# Side-chain replacements in a minibinder against fluorescence recovery protein

The target, fluorescence recovery protein from Pseudomonadota: MHDLKWSAAEKKLAHHVFEAALTTELAEIMADFKARAAAITQPQEIWPLQEYLARKQREIDRKYDYRYSQLLFVFGQLIREERVQEAQLAGLSEEKLGYIRRSASL

The starting binder, 81 residues long: NMSPESEIETIKKAGFAEITIVLIDVTINVLREFARSQDQLDKLDKSEKALNEAVASGDLEFKIKLNGFIQEVLNELLRLH

The site is mostly helical. The binder's first helix runs from target His15 and Tyr66, across a hydrophobic stretch including Leu26, Met30, Phe33 and Leu53, to the loop at Ile40 to Gln42. Its third helix meets target Pro43 and Trp47. Every structure here, and every gain, loss or tie, comes from computation rather than measurement.

## 1. Val26Arg/Phe34His

Binder Val26 rests on target Ala37, and Phe34 on target Gln42 and Pro43. What happens when both become polar?

The modelled interface improves, and this design becomes the running best. Arg26 hydrogen-bonds to the backbone of target Ala37 and Ile40, while His34 keeps the old packing and adds a hydrogen bond to Gln42. The loop's polar groups probably suit these partners, though the two contributions cannot be separated.

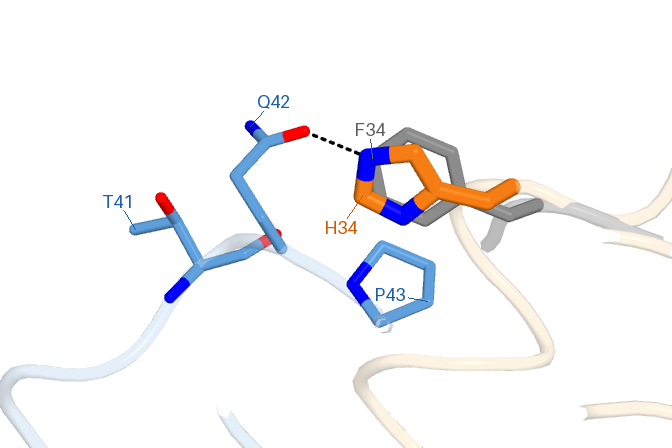
Phe34His beside target Thr41, Gln42 and Pro43, with the old side chain gray, the new one orange and target residues blue. Here and below, any dashes link polar atoms that lie close in one sampled model; the text follows the consensus of the predictions, so the two can differ.

## 2. Glu9Asp/Gln71Leu

Binder Glu9 sits near the like charge of target Asp61, and Gln71 lies against target Trp47. How do a shorter acid and a leucine fare?

The pair is predicted to be harmless, and the running best stands. Asp9 has no steady target contact, and Leu71 still meets Trp47. Any relief of repulsion may be offset by His34 losing target Gln42.

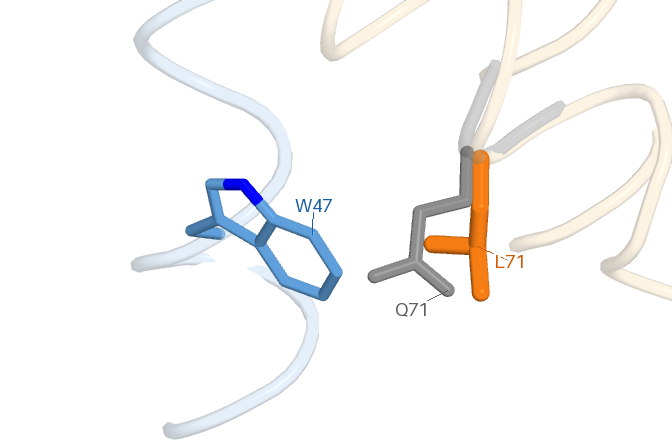
Gln71Leu with target Trp47.

## 3. Lys13Arg/Arg26Val

Binder Lys13 has no lasting target contact, while Arg26 bonds to the target backbone at Ala37 and Ile40. What follows from arginine at 13 and valine back at 26?

The modelled interface deteriorates. Arg13 finds no partner either, and Val26 touches only Ala37. Valine's side chain cannot donate hydrogen bonds, which is the likely cost.

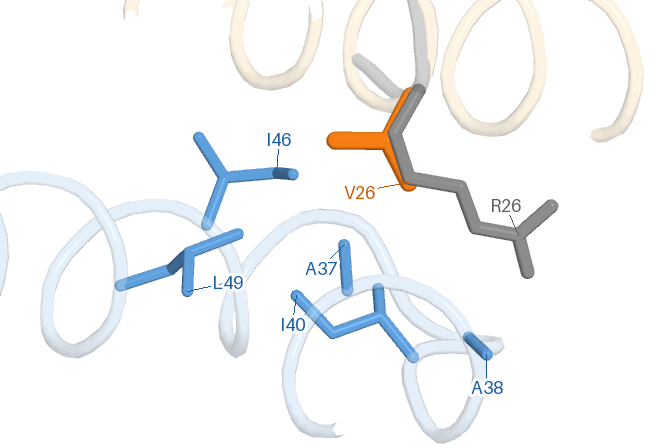
Arg26Val with target Ala37, Ala38, Ile40, Ile46 and Leu49.

## 4. Lys12Arg/Ile19Phe

Binder Lys12 lies along target Leu22, Ile60 and Tyr64 and forms a salt bridge with Asp61. Binder Ile19 nestles among target Ile29, Met30, Phe33 and Leu53. What does extra bulk do?

These replacements are predicted to be harmful. Arg12 keeps the salt bridge and a hydrogen bond to Tyr64's backbone, but packs only against Ile60. Phe19 trades target Phe33 for Leu26. Either larger side chain may fit less snugly.

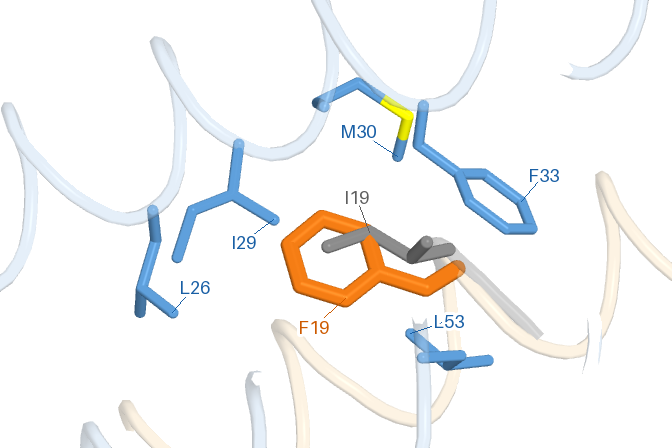
Ile19Phe among target Leu26, Ile29, Met30, Phe33 and Leu53.

## 5. Ile8Met/Arg36Lys

Binder Ile8 touches target His15, Phe18, Glu19, Leu22 and Tyr66, while Arg36 has no steady partner on the target. Do these conservative replacements matter?

The modelled interface holds about level, so neither is kept. Met8 reaches the same residues, and Lys36 stays unengaged. The patch appears to accept a flexible hydrophobic chain as well as a branched one.

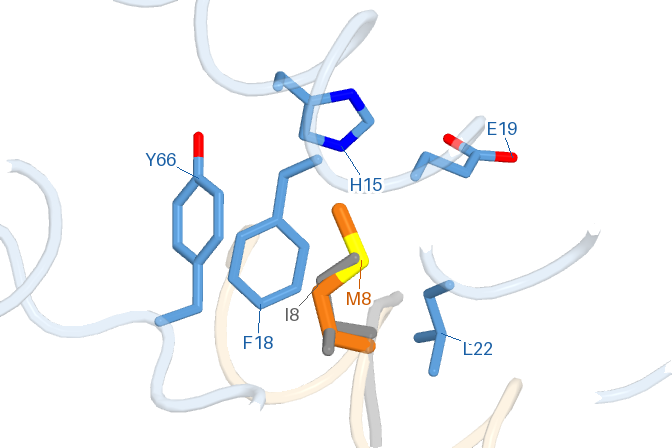
Ile8Met with target His15, Phe18, Glu19, Leu22 and Tyr66.

## 6. Glu5Ala/Arg26Val

Binder Glu5 leans on target Tyr66, and Arg26 holds the backbone of target Ala37 and Ile40. What if both are shortened?

The change is predicted to be harmful. Ala5 only grazes Tyr66, and Val26 again lacks the backbone bonds. Valine has now fared worse with two different companions, suggesting that Arg26 matters.

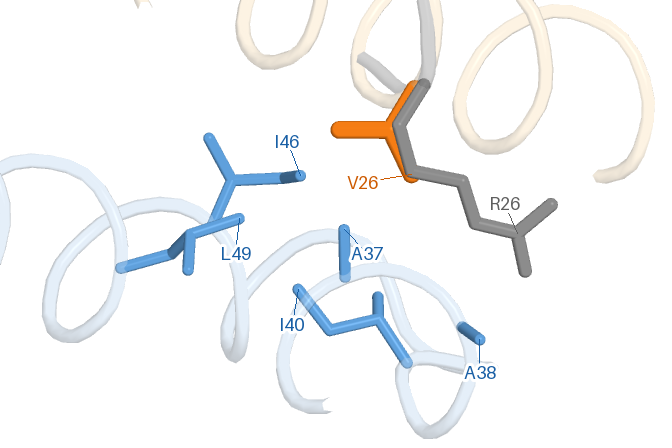
Arg26Val beside target Ala37, Ala38, Ile40, Ile46 and Leu49.

## 7. Pro4Ile/Leu74Lys

Binder Pro4 meets target His15 and Tyr66, and Leu74 meets target Pro43, Ile46 and Trp47. How are isoleucine and lysine received?

The modelled interface deteriorates. Ile4 keeps proline's partners, although binder Ile8 loses target His15 and Glu19. Lys74 retains only Trp47, plausibly because a charged tip suits this nonpolar patch poorly.

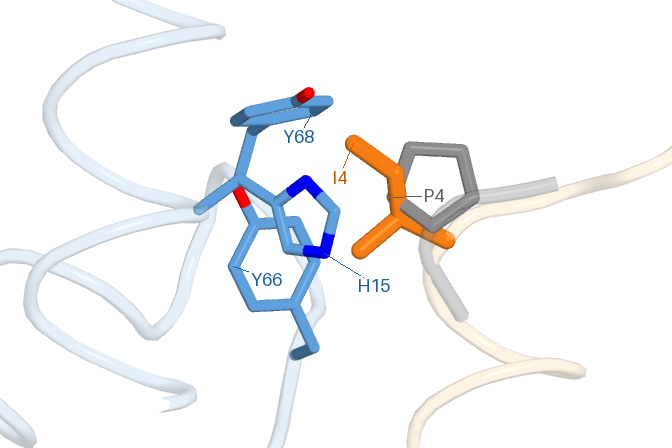
Pro4Ile with target His15, Tyr66 and Tyr68.

## 8. Lys12Arg/Arg26Phe

Binder Lys12 spans target Leu22, Ile60, Asp61 and Tyr64, and Arg26 engages target Ala37 and Ile40. What comes of pairing arginine at 12 with a ring at 26?

This combination is predicted to be harmful. Arg12 again keeps its polar bonds but stops packing against Tyr64. Phe26 covers Ala37, Ile40 and target Leu49 without hydrogen bonding, so added nonpolar contact may be a poor substitute there.

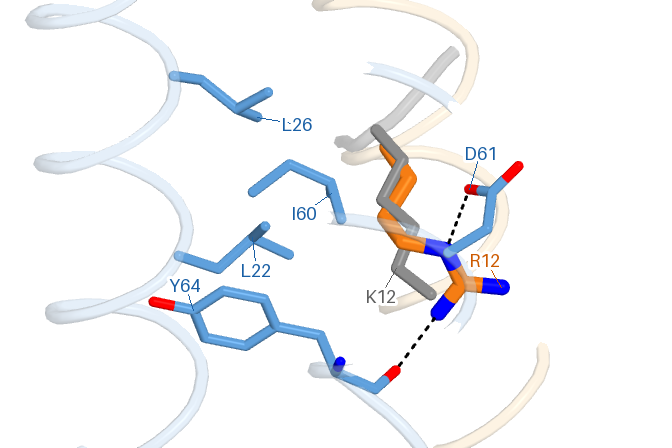
Lys12Arg with target Leu22, Leu26, Ile60, Asp61 and Tyr64.

## 9. Ile8Met/Gln40Glu

Binder Ile8 occupies the patch around target Phe18 and Tyr66, while Gln40, in the second helix, makes no steady target contact. What do methionine and glutamate bring?

The modelled interface improves, making this the running best. Met8 keeps isoleucine's partners except target Leu22, and Glu40 remains unengaged. Elsewhere, binder Asn75 gains target Trp47 and a hydrogen bond to Gln50, while Lys12 loses its salt bridge. Ile8Met was neutral alongside Arg36Lys, so Glu40 or the combination may act indirectly; their own contacts do not explain the gain.

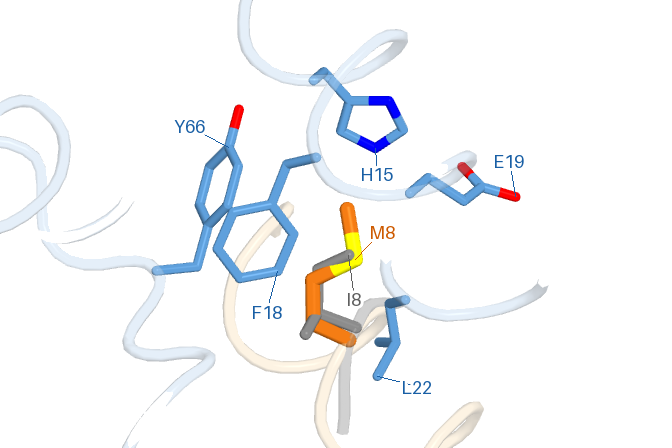
Ile8Met among target His15, Phe18, Glu19, Leu22 and Tyr66.

## 10. Pro4Asp/Asn75Glu

Binder Pro4 touches target His15 and Tyr66, and Asn75 touches target Trp47 and bonds to Gln50. How do two acids behave here?

They are predicted to be harmless, and the running best is unchanged. Both preserve the old contacts. Glutamate, like asparagine, can accept a hydrogen bond, which probably lets it serve at 75.

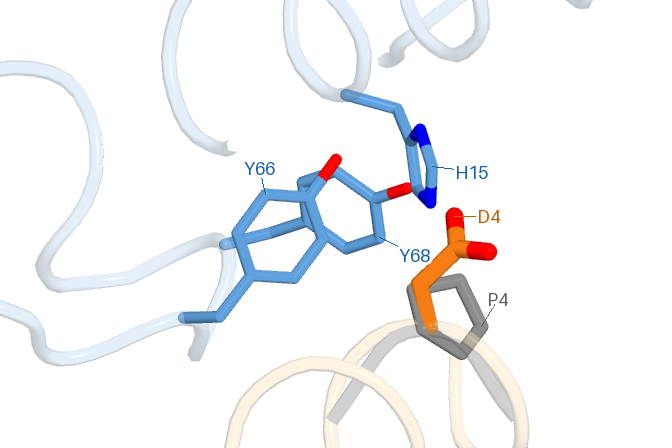
Pro4Asp beside target His15, Tyr66 and Tyr68.

## 11. Val22Gln/Val30Phe

Binder Val22 sits against target Met30, Phe33 and Lys34, and Val30 against target Gln42 and Pro43. What happens when both grow?

The modelled interface deteriorates sharply. Gln22 keeps the same neighbours but brings an amide onto a largely nonpolar surface. Phe30 adds target Ile40, Thr41 and Ile46, yet binder Asn75 loses its target contacts. The ring may disturb how the binder sits.

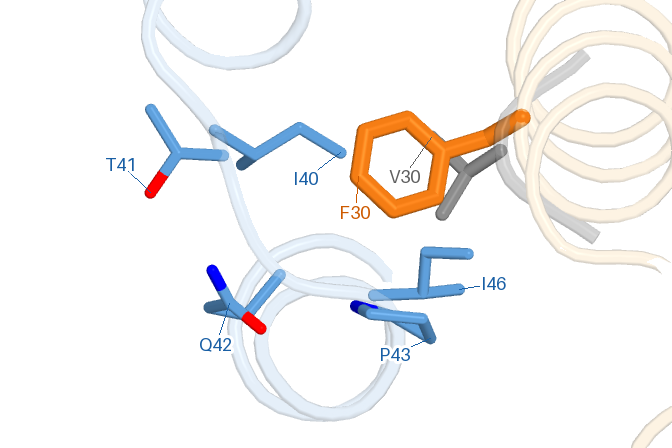
Val30Phe with target Ile40, Thr41, Gln42, Pro43 and Ile46.

## 12. Phe16Asn/Glu18Leu

Binder Phe16 lies among target Leu26, Leu53, Lys56, Gln57 and Ile60, while Glu18 just brushes target Met30. What if one turns polar and the other nonpolar?

The pair is predicted to be very harmful, and no reliable bound arrangement emerges. New contacts therefore cannot be read, but losing a large hydrophobic anchor at 16 is the likelier cause.

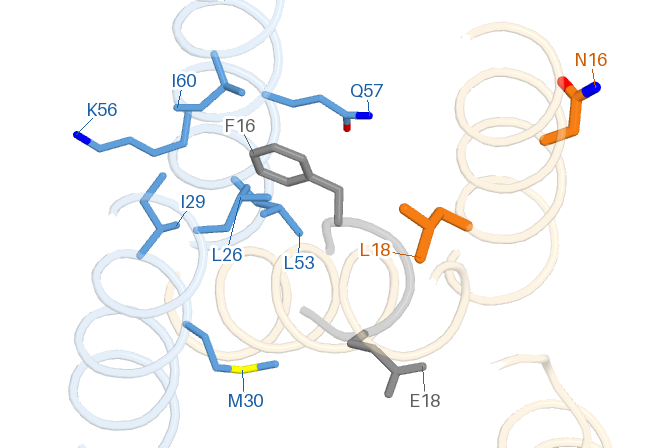
Phe16Asn/Glu18Leu laid onto the earlier design's pose, with target Leu26, Ile29, Met30, Leu53, Lys56, Gln57 and Ile60.

## 13. Ile11Val/Glu18Lys

Binder Ile11 contacts target Glu19 and Leu22, and Glu18 skims target Met30. What is the effect of trimming one and reversing the other's charge?

The modelled interface deteriorates greatly. Val11 keeps only Leu22, Lys18 still hardly meets Met30, and binder Asn75 loses its bond to target Gln50. These modest shifts do not fully explain the drop. Glu18 is also replaced in the previous design, so it may matter more than its contacts suggest.

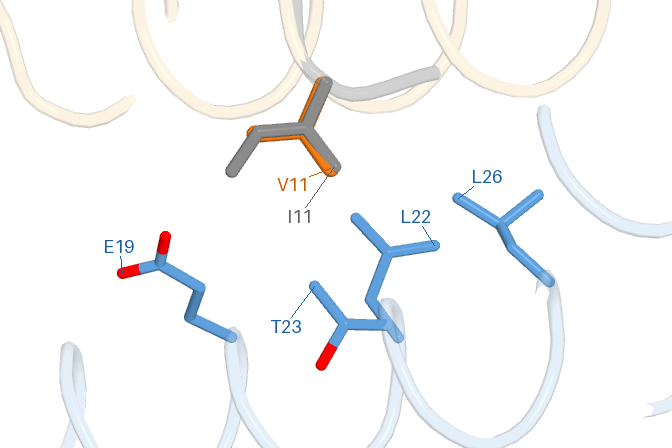
Ile11Val with target Glu19, Leu22, Thr23 and Leu26.

## 14. Arg79His/His81Asn

Near the binder's C-terminus, Arg79 lies on target Trp47 and His81 on target Pro43. How do smaller side chains fare?

They are predicted to be strongly harmful. Neither His79 nor Asn81 keeps a steady target contact. The originals probably supply the reach needed to secure this end of the binder.

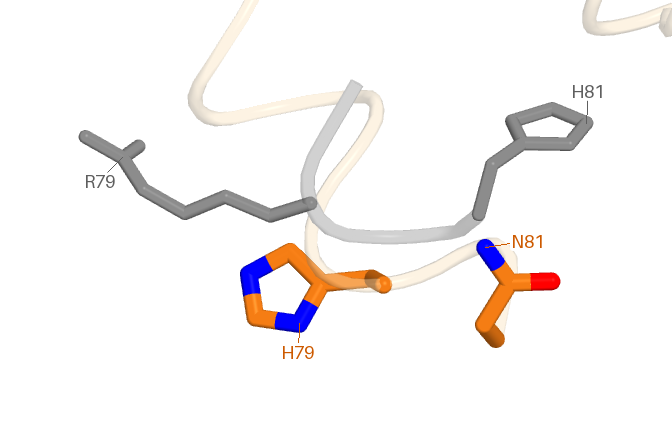
Arg79His/His81Asn, with the old binder laid onto the new pose and no target residue near enough to draw.

## 15. Val22Asn/Asn75Ser

Binder Val22 touches target Met30, Phe33 and Lys34, while Asn75 engages target Trp47 and Gln50. What do small polar replacements do?

Again the modelled interface deteriorates sharply. Asn22 loses Lys34 and, like glutamine earlier, places an amide by nonpolar residues. Ser75 loses both partners, presumably being too short. Either could account for the decline.

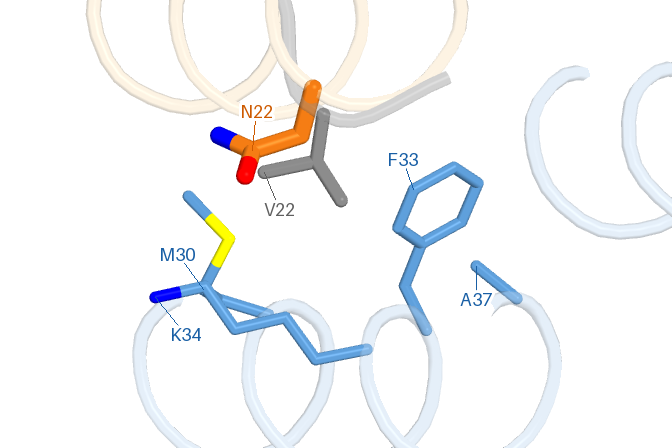
Val22Asn with target Met30, Phe33, Lys34 and Ala37.

## 16. Met8Leu/Val30Tyr

Binder Met8 meets target His15, Phe18, Glu19 and Tyr66, and Val30 meets target Gln42 and Pro43. What follows from leucine and tyrosine?

The design is predicted to suffer greatly. Both keep their predecessors' partners, but binder Glu7 loses its hydrogen bond to target His15, and binder Leu31 leaves target Pro43. Both designs with a ring at 30 fare badly, hinting at crowding, although Leu8 may contribute.

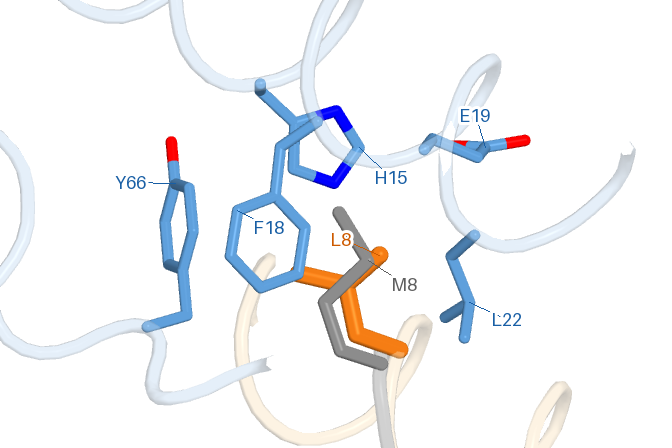
Met8Leu with target His15, Phe18, Glu19, Leu22 and Tyr66.

## The resulting binder

Design 9 is the best overall, carrying Ile8Met/Val26Arg/Phe34His/Gln40Glu. Its interface is confidently predicted and far better than the starting one.

Its sequence: NMSPESEMETIKKAGFAEITIVLIDRTINVLREHARSQDELDKLDKSEKALNEAVASGDLEFKIKLNGFIQEVLNELLRLH

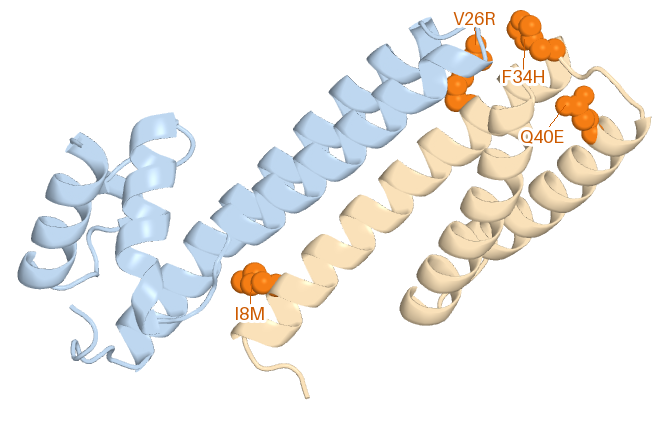
The whole complex, with the target pale blue, the binder pale orange and side chains that differ from the start as orange spheres.

## What this target wants

Because replacements came in pairs, preferences at single positions are inferences. The predictions favor a hydrophobic face on the binder's first helix: methionine or isoleucine at 8, isoleucine at 11 and 19, phenylalanine at 16, valine at 22 and leucine at 23. Lysine appears preferable to arginine at 12. At the target's loop, they favor the hydrogen bonds of Arg26 and His34, with a compact Val30 between them.

Around target Pro43, Trp47 and Gln50, the predictions favor binder Leu74, Leu78, Arg79 and His81, with asparagine or glutamate at 75. Glu18 and Glu40 are worth retaining despite little direct contact. They disfavor polar residues at 16 or 22, rings at 19, 26 or 30, valine at 26, lysine at 74, and shortened side chains at 75, 79 and 81.